# Designing a minibinder for FlgB

The target was the flagellar basal body rod protein FlgB from Acidobacteriota.

Target sequence: MFDLVSNNPMIQLSARGMTLASQRMGLIASNLANIDTPGYRTRDFDFETAFKAEMDKLDRQFRPSPGQAAEVAGPVDTPPATHPLDITDERNDGNDVHLDRETAALAKTQQIYQFTSNLAQTELRLVLGAIRDAAK

Starting binder sequence: DSNDRLFVLQLKFAVDNGHDPAEIVKGFDEEDRKIIKSMLEDYLKNSPEFKDLVEEFLKLLEEEEKQ

Backbone model:
């Protein structure tokens, strides 16, 4: 058995989801750091679309369709394209950062991170328990 | 909500890859199970997608709540 973690679709999904959540939290932190920067425009990416794309990559690797060759899922470190949100309710200096929006986005992202981490921990317990039972 | 849908998609991914819904539910603590139950109930109000899967998880969450 070469690598029980890398050959596990749930651990791979969890790692990819946590990486994307960390990337989004970095953007939110940058937006918040510029709350007083004249003319600053908030940036984000479509988190659901990016995460679903990672699930689709893993499905093609671990559960390819009949007649399709299994694909090796590339690393997550290709970050999603970011774009300006261009929120129309901006301040007079053009800064469109809103504390309530950024804190709500942060909380939602942290919730997904925490859920994904819990799934990974549950999978690790199942894998480690199975290894321990087989060694008996 | 997009969080609710991602939540459901992760559960579907787990089941599609051979994981037992009952073991998934047992892996969460009581506080998290309450949050998950609320999320899944809200999801069903807004989408019929994956209804049978979501209802199975809700049933299991209720069973763990009795304990």
């Amino acid at each position: 058995m070469f690598d029980l973690v890398s050959n596990n679709p749930m651990i791979q999904l969890s790692a990819r989801g946590m990486t994307l959540a960390s990337q989004r939290m970095g953007l939110i932190a940058s937006n918040l750091a510029n709350i007083d920067t004249p003319g600053y425009r908030t940036r984000d990416f479509d988190f659901e679309t990016a995460f679903k794309a990672e699930m689709d990559k893993l499905d093609r690797q671990f559960r390819p369709s009949p007649g399709q060759a299994a694909e090796v899922a590339g690393p997550v470190d290709t970050p999603p394209a970011t774009h300006p949100l261009d929120i129309t309710d901006e301040r007079n200096d053009g800064n469109d950062v809103h504390l309530d929006r950024e804190t709500a986005a942060l909380a939602k992202t942290q919730q997904i991170y925490q859920f994904t981490s819990n799934l990974a921990q549950t999978e690790l317990r199942l894998v480690l328990g199975a290894i321990r039972d087989a060694a008996k | 909500d997009s969080n609710d849908r991602l939540f459901v998609l992760q559960l579907k991914f787990a089941v599609d890859n051979g994981h037992d819904p009952a073991e998934i539910v047992k892996g969460f603590d009581e506080e998290d199970r309450k949050i998950i139950k609320s999320m899944l109930e809200d999801y069903l109000k807004n989408s019929p997608e994956f209804k049978d899967l979501v209802e199975e998880f809700l049933k299991l969450l209720e069973e763990e709540e009795k304990q």

All structures here were computed, and every effect on binding is a prediction rather than a measurement.

## The binder's first helix

Trial 1 tested p.Arg5Leu + p.Phe13Asn. Binder Arg5 formed a salt bridge with target Glu48, while binder Phe13 lay against target Pro9, Met10, Leu13, Met55, Leu58 and Asp59. Following these mutations, the complex was predicted to be far less stable, and the starting design remained the running best. The variant could not be placed reliably on the target. A small amide was probably a poor substitute for a ring on this largely hydrophobic patch, although losing the arginine's charge may have contributed.

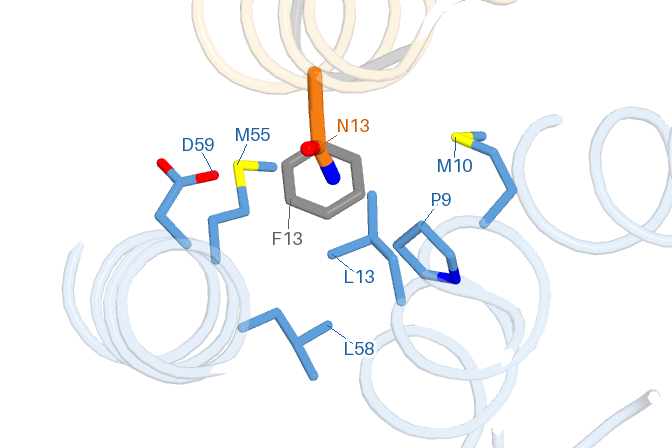
The p.Phe13Asn mutation is overlaid on the earlier pose, with the old side chain gray, the new one orange, and target residues including Met10, Leu13 and Met55 blue. Throughout, dashed lines are the polar contacts of just the one model drawn; the text goes by what most predictions agree on, which may be fewer bonds.

Trial 2 tested p.Leu11Arg + p.Phe13Leu. Binder Leu11 touched target Phe115, and binder Phe13 covered the hydrophobic patch. For this variant, the predicted strength of binding shrank greatly, and it was discarded. Again no dependable binding arrangement emerged. Leucine may have been too small to replace the ring, or arginine unwelcome beside a nonpolar surface.

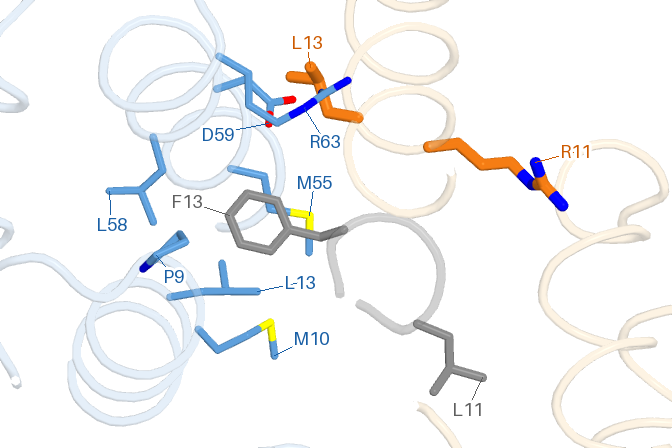
The p.Leu11Arg + p.Phe13Leu variant is overlaid on the earlier pose near target Met10, Leu13, Met55 and Arg63.

Trial 3 tested p.Ser2Glu + p.Asn17His. Binder Ser2 grazed target Glu48, and binder Asn17 rested on target Pro9. The predicted verdict was better binding, and the variant became the running best. Glu2 formed a salt bridge with target Arg24 and a hydrogen bond to the Glu48 backbone, despite the like charge of target Asp46 nearby. His17 kept Pro9, reached target Arg63 and hydrogen-bonded to target Asp59. New polar partners at either end of the helix could explain the gain.

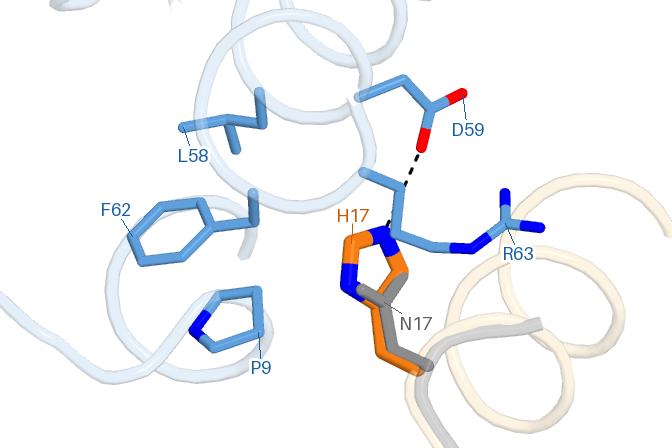
The p.Asn17His mutation is shown with target Pro9, Asp59 and Arg63.

Trial 4 tested p.Glu2Gln + p.Gln10His. Binder Glu2 paired with target Arg24, while binder Gln10 touched target Phe51 and Leu119 and hydrogen-bonded to Thr116. With these mutations included, the binder was expected to underperform the running best, so neither was kept. His10 reached more target residues and hydrogen-bonded to Ser14 instead, but Gln2 lost the salt bridge, and another between binder Asp16 and target Arg63 disappeared. The lost charge pairs, or an awkward fit of the rigid imidazole, may have outweighed the added packing.

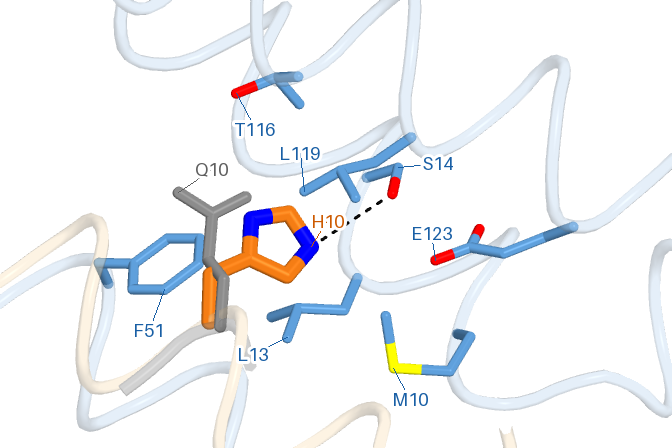
The p.Gln10His mutation is shown with target Ser14, Phe51, Thr116 and Leu119.

Trial 5 tested p.Phe13Thr + p.Asp16Glu. Binder Phe13 occupied the hydrophobic patch, and binder Asp16 held target Arg63 through a salt bridge and a backbone hydrogen bond. Following the changes, the modelled complex was far less stable, and the pair was dropped. No trustworthy pose was found. Because glutamate preserved the charge, the likelier cause was the exchange of a broad ring for small, polar threonine.

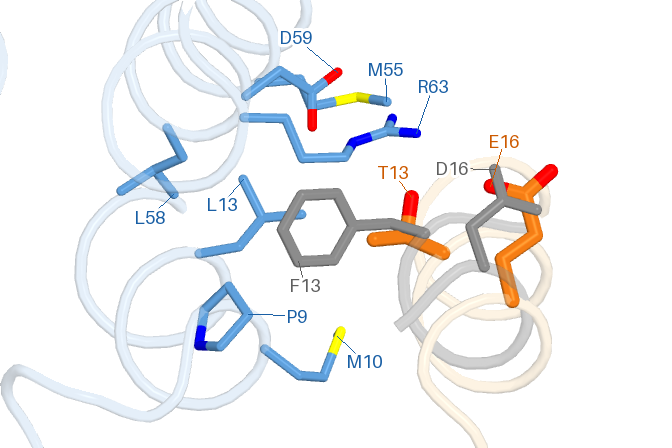
The p.Phe13Thr + p.Asp16Glu variant is overlaid on the earlier pose near target Leu13, Met55 and Arg63.

## The surface around target Phe51, Ile112 and Phe115

Trial 6 tested p.Leu6Ile + p.Asp32Gln. Binder Leu6 contacted target Phe47, Glu48, Phe51 and Ile112, while Asp32, in the binder's third helix, lay against target Phe115. For this variant, the predicted strength of binding grew, and both mutations were carried forward. Ile6 kept the same neighbours except Ile112, and Gln32 only brushed target Asn118. These contacts did not explain the gain, although removing a charge from beside an aromatic ring may have helped.

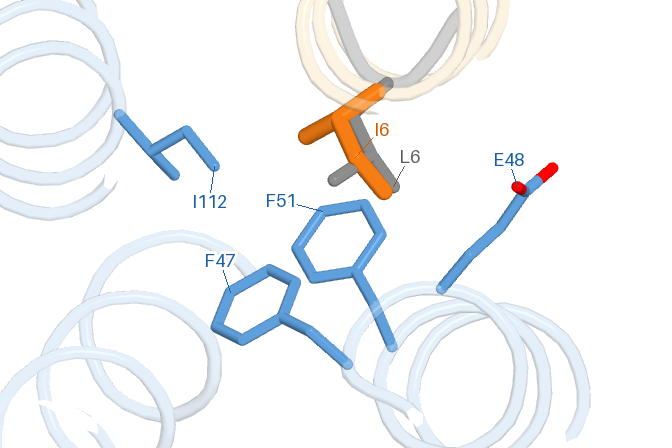
The p.Leu6Ile mutation is shown with target Phe47, Glu48, Phe51 and Ile112.

Trial 7 tested p.Ile6Met + p.Gln10Leu. Binder Ile6 touched target Phe47, Glu48 and Phe51, and binder Gln10 hydrogen-bonded to target Thr116. The computed verdict was no appreciable difference, so the running best stood. Met6 additionally reached target Ile112, while Leu10 met target Met55, Phe115, Thr116 and Leu119. Nonpolar packing may have compensated for the missing hydrogen bond.

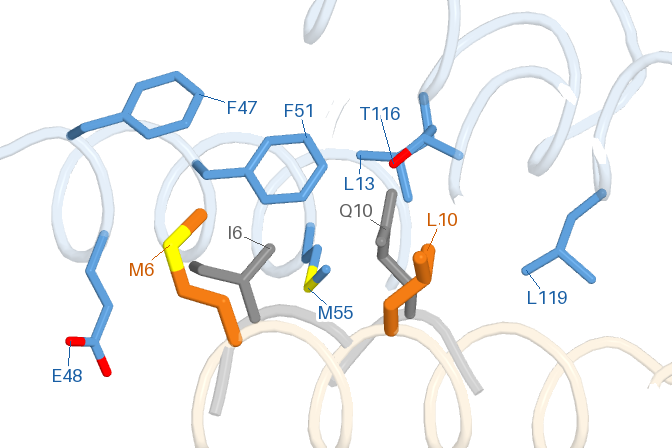
The p.Ile6Met + p.Gln10Leu mutations are shown with target Phe47, Phe51, Thr116 and Leu119.

Trial 8 tested p.Asn3Gln + p.Arg5Leu. Binder Asn3 touched target Ile112 and hydrogen-bonded to Gln111 and the Lys108 backbone, while binder Arg5 paired with target Glu48. With both mutations present, the binder was predicted to track the running best closely, and neither was adopted. Gln3 retained Gln111 and Ile112 but lost Lys108, and Leu5 still leaned on Glu48. The salt bridge thus seemed dispensable, which pointed to p.Phe13Asn as the main problem in trial 1.

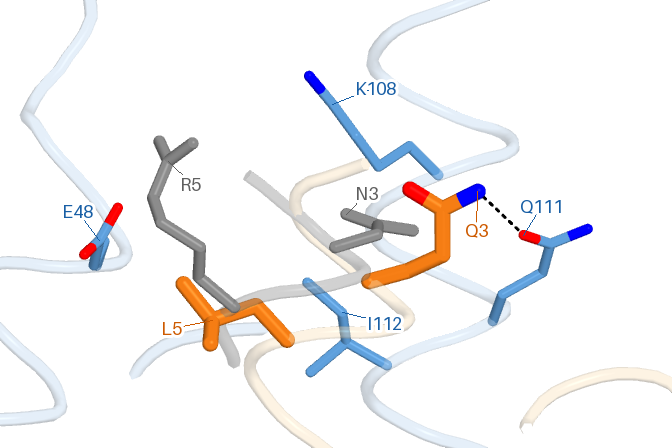
The p.Asn3Gln + p.Arg5Leu mutations are shown with target Glu48, Lys108, Gln111 and Ile112.

Trial 9 tested p.Asn3Pro + p.Ile35Met. Binder Asn3 hydrogen-bonded to target Lys108 and Gln111, and binder Ile35, in the third helix, scarcely reached Gln111. Following these mutations, the complex was predicted to be more stable, giving a new running best. Pro3 nestled against target Lys108, Gln111 and Ile112 without hydrogen bonds, and Met35 reached target Phe115. Proline is often tolerated in a helix's first turn and may have stiffened this one, while methionine packs well against aromatic rings. Either could have supplied the benefit.

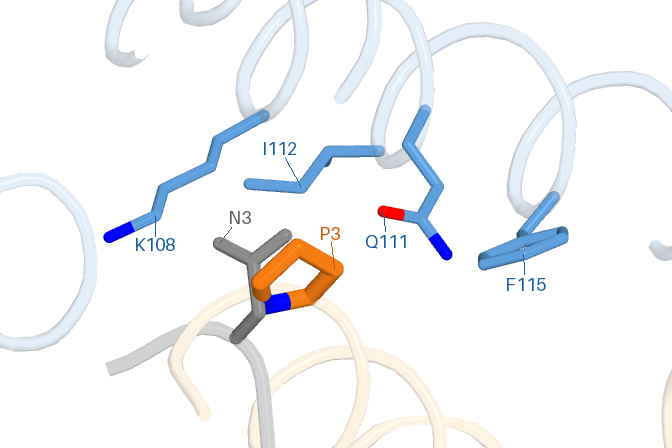
The p.Asn3Pro mutation is shown with target Lys108, Gln111, Ile112 and Phe115.

## The surface around target Met10 and Leu119

Trial 10 tested p.Ala14Ile + p.Phe28Met. Binder Ala14 touched target Met10, and Phe28, in a binder loop, touched target Leu119. For this variant, the predicted strength of binding persisted, and the running best was unchanged. Ile14 stayed on Met10, whereas Met28 made no lasting target contact. The ring's contribution was perhaps modest, or was offset by the larger isoleucine or a new contact between binder Glu23 and target Leu126.

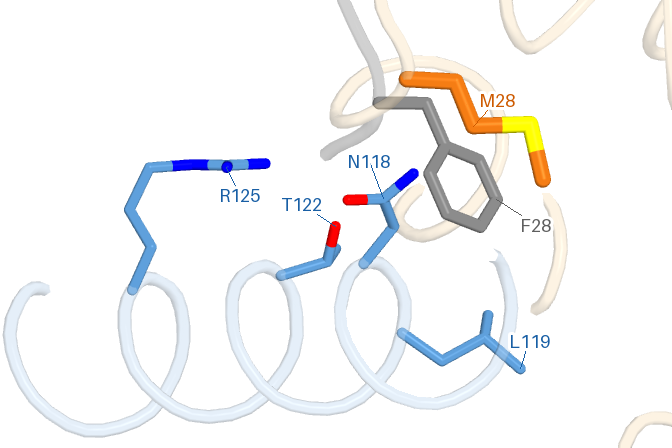
The p.Phe28Met mutation is shown with target Asn118, Leu119, Thr122 and Arg125.

Trial 11 tested p.Phe13Asn + p.His17Met. Binder Phe13 spanned the hydrophobic patch, while binder His17 touched target Pro9 and Arg63 and hydrogen-bonded to Asp59. The predicted verdict was far worse binding, and the variant was discarded. Asn13 reached only target Leu13, and Met17 kept its packing but lost the hydrogen bond. Uncovering most of the patch was probably the greater cost.

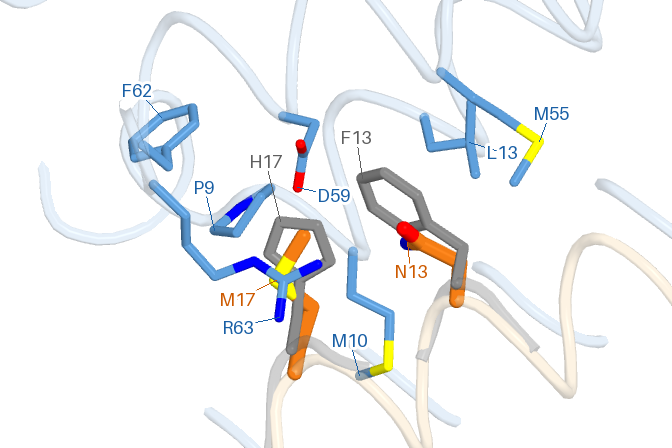
The p.Phe13Asn + p.His17Met mutations are shown with target Pro9, Leu13, Asp59 and Arg63.

Trial 12 tested p.Gln10Met + p.His19Tyr. Binder Gln10 contacted target Phe51, Thr116 and Leu119, while His19, in a binder loop, rested on target Met10. With these mutations included, the binder was expected to match the running best, which was retained. The new methionine gave up the Thr116 hydrogen bond but added target Met10, Ser14 and Phe115. Tyr19 hydrogen-bonded to target Asn8 and the target Met10 backbone. The contacts did not reveal why this broader interface brought no predicted gain.

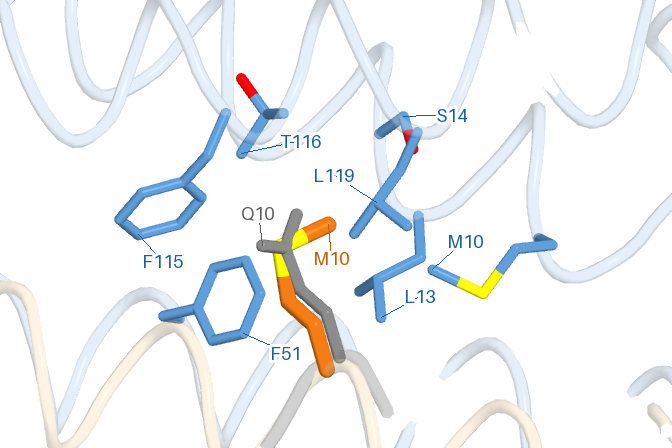
The p.Gln10Met mutation is shown with target Ser14, Phe51, Phe115 and Thr116.

Trial 13 tested p.His19Arg + p.Gly27Ala. Binder His19 touched target Met10, and Gly27, in the binder's second helix, made a backbone hydrogen bond to target Arg125. Following the changes, the modelled complex was more stable, and both were carried forward. Arg19 left Met10 to form a salt bridge with target Glu123, Ala27 kept the backbone bond, and both lay against target Leu126. The charge pair, the covering of Leu126 and alanine's preference for helices were all plausible contributors.

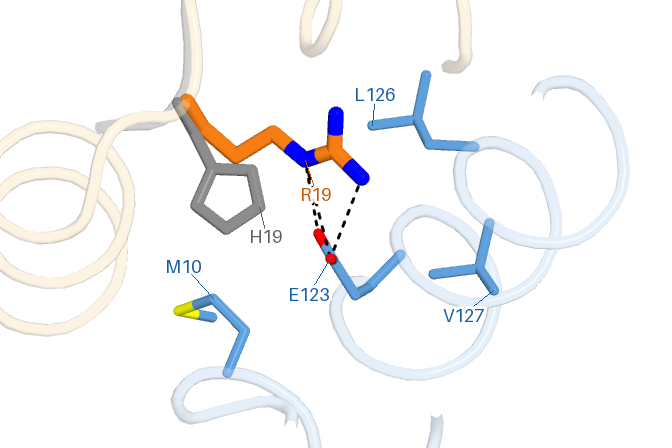
The p.His19Arg mutation is shown with target Met10, Glu123, Leu126 and Val127.

## The target helix from Lys108 to Leu126 and the neighbouring patch

Trial 14 tested p.Phe7Ala + p.Gln10Met. Binder Phe7 lay on target Phe115 and Leu119, and binder Gln10 hydrogen-bonded to target Thr116. For this variant, the computed strength of binding held steady, and neither mutation was kept. Ala7 retained only Phe115, while the methionine spread over target Leu13, Ser14, Phe51, Phe115, Thr116 and Leu119. Binder Leu11 also regained Phe115, so neighbouring side chains may have made up for the missing ring.

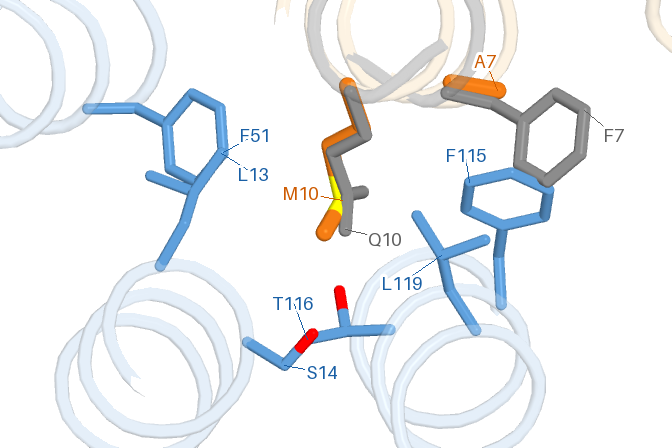
The p.Phe7Ala + p.Gln10Met mutations are shown with target Phe51, Phe115, Thr116 and Leu119.

Trial 15 tested p.Pro3Met + p.Arg19Lys. Binder Pro3 contacted target Lys108, Gln111, Ile112 and Phe115, and binder Arg19 engaged target Glu123 and Leu126. With this pair included, the binder was predicted to fall far short of the running best, and the pair was dropped. Met3 lost Lys108, while Lys19 kept the salt bridge but lost Leu126. These small contact changes did not fully explain so large a decline, which may have reflected the loss of proline's rigidity or arginine's reach.

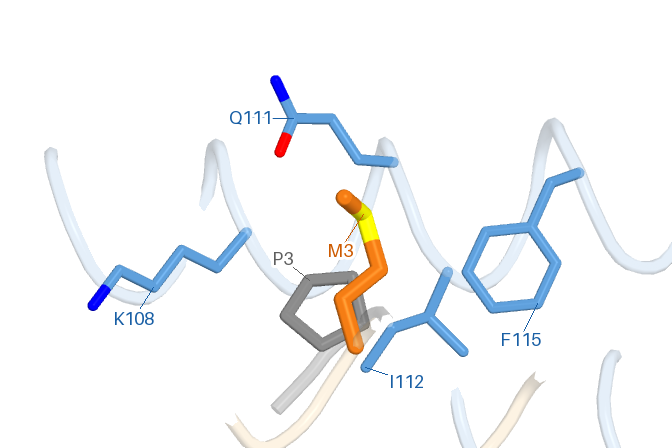
The p.Pro3Met mutation is shown with target Lys108, Gln111, Ile112 and Phe115.

Trial 16 tested p.Asp4Gly + p.Glu23Asp. Binder Asp4 and Glu23 made only glancing contact with target Phe115 and Leu126, respectively. The predicted verdict was essentially no difference, and the running best stood. Gly4 had no consistent target partner, and Asp23 settled against Leu126. Both positions were probably too peripheral for these changes to matter much.

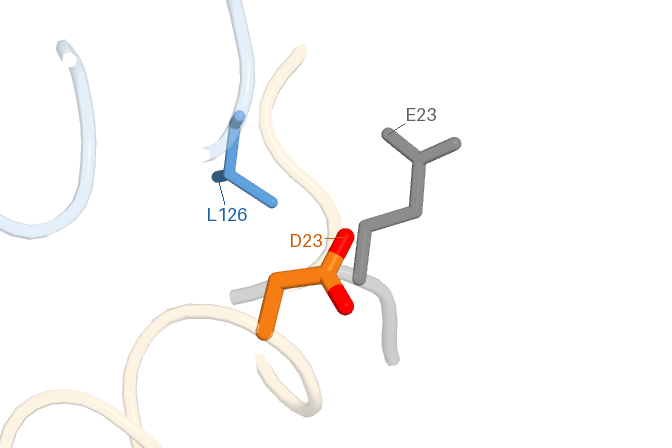
The p.Glu23Asp mutation is shown with target Leu126.

Trial 17 tested p.Phe13Trp + p.Asp29Ser. Binder Phe13 covered the hydrophobic patch, and Asp29, in a binder loop, skimmed target Arg125. Following these mutations, the complex was predicted to be less stable, and neither was adopted. Trp13 kept the whole patch, touched target Asp59 and hydrogen-bonded to the target Pro9 backbone, while Ser29 made no persistent contact. Binder His17 lost its bond to Asp59, suggesting that the larger ring disturbed its neighbour, although a cost from the serine could not be excluded.

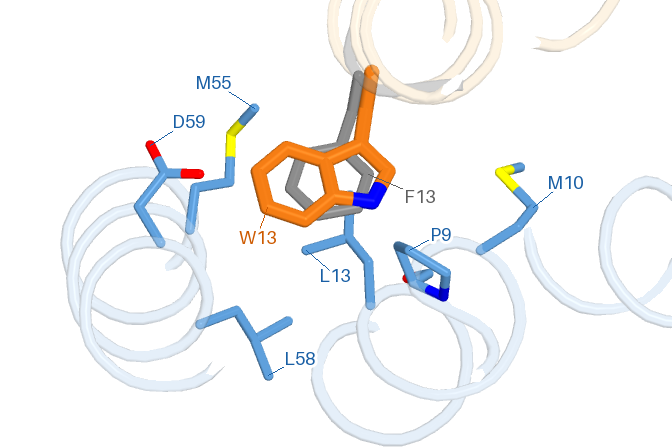
The p.Phe13Trp mutation is shown with target Pro9, Met10, Leu13, Met55, Leu58 and Asp59.

## The interface as a whole

The best design overall came from trial 13 and carried p.Ser2Glu + p.Asn3Pro + p.Leu6Ile + p.Asn17His + p.His19Arg + p.Gly27Ala + p.Asp32Gln + p.Ile35Met. It was predicted to bind far better than the starting design, with a confidently modelled interface.

Final binder sequence: DEPDRIFVLQLKFAVDHGRDPAEIVKAFDEEQRKMIKSMLEDYLKNSPEFKDLVEEFLKLLEEEEKQ

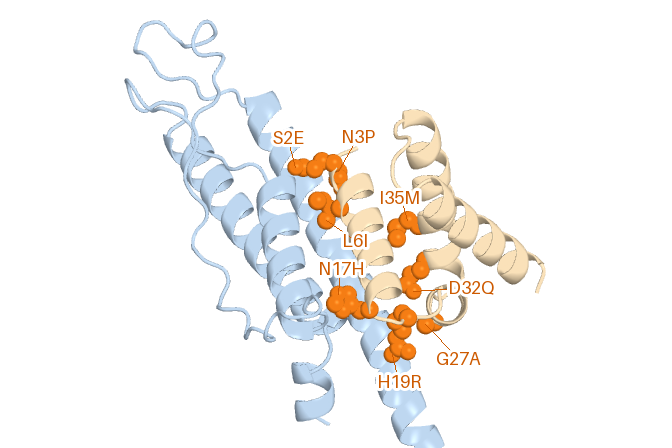
The final complex is shown with the target pale blue, the binder pale orange, and side chains that differ from the start as orange spheres.

The predictions favored a binder whose first helix presented a largely hydrophobic face to FlgB. The clearest preference was for phenylalanine at binder position 13, over target Pro9, Met10, Leu13, Met55 and Leu58. Variants with smaller residues there fared far worse, and the tryptophan variant fared worse, although each carried a second mutation. The favored packing also included binder Pro3 against target Lys108 and Ile112, binder Ile6 against target Phe47 and Phe51, binder Met35 against target Phe115, and binder Ala27 against target Leu126.

Around this packing, the predictions favored complementary polar groups: binder Glu2 for target Arg24, binder His17 for target Asp59, and binder Arg19 for target Glu123. Because mutations came in pairs, their individual contributions remained uncertain. Binder positions 5, 7 and 10 were more permissive, with position 10 accepting glutamine, leucine or methionine. The predictions argued against replacing Phe13, against giving up Pro3 and Arg19 together, and against gaining extra contacts at the expense of established polar pairs at the rim.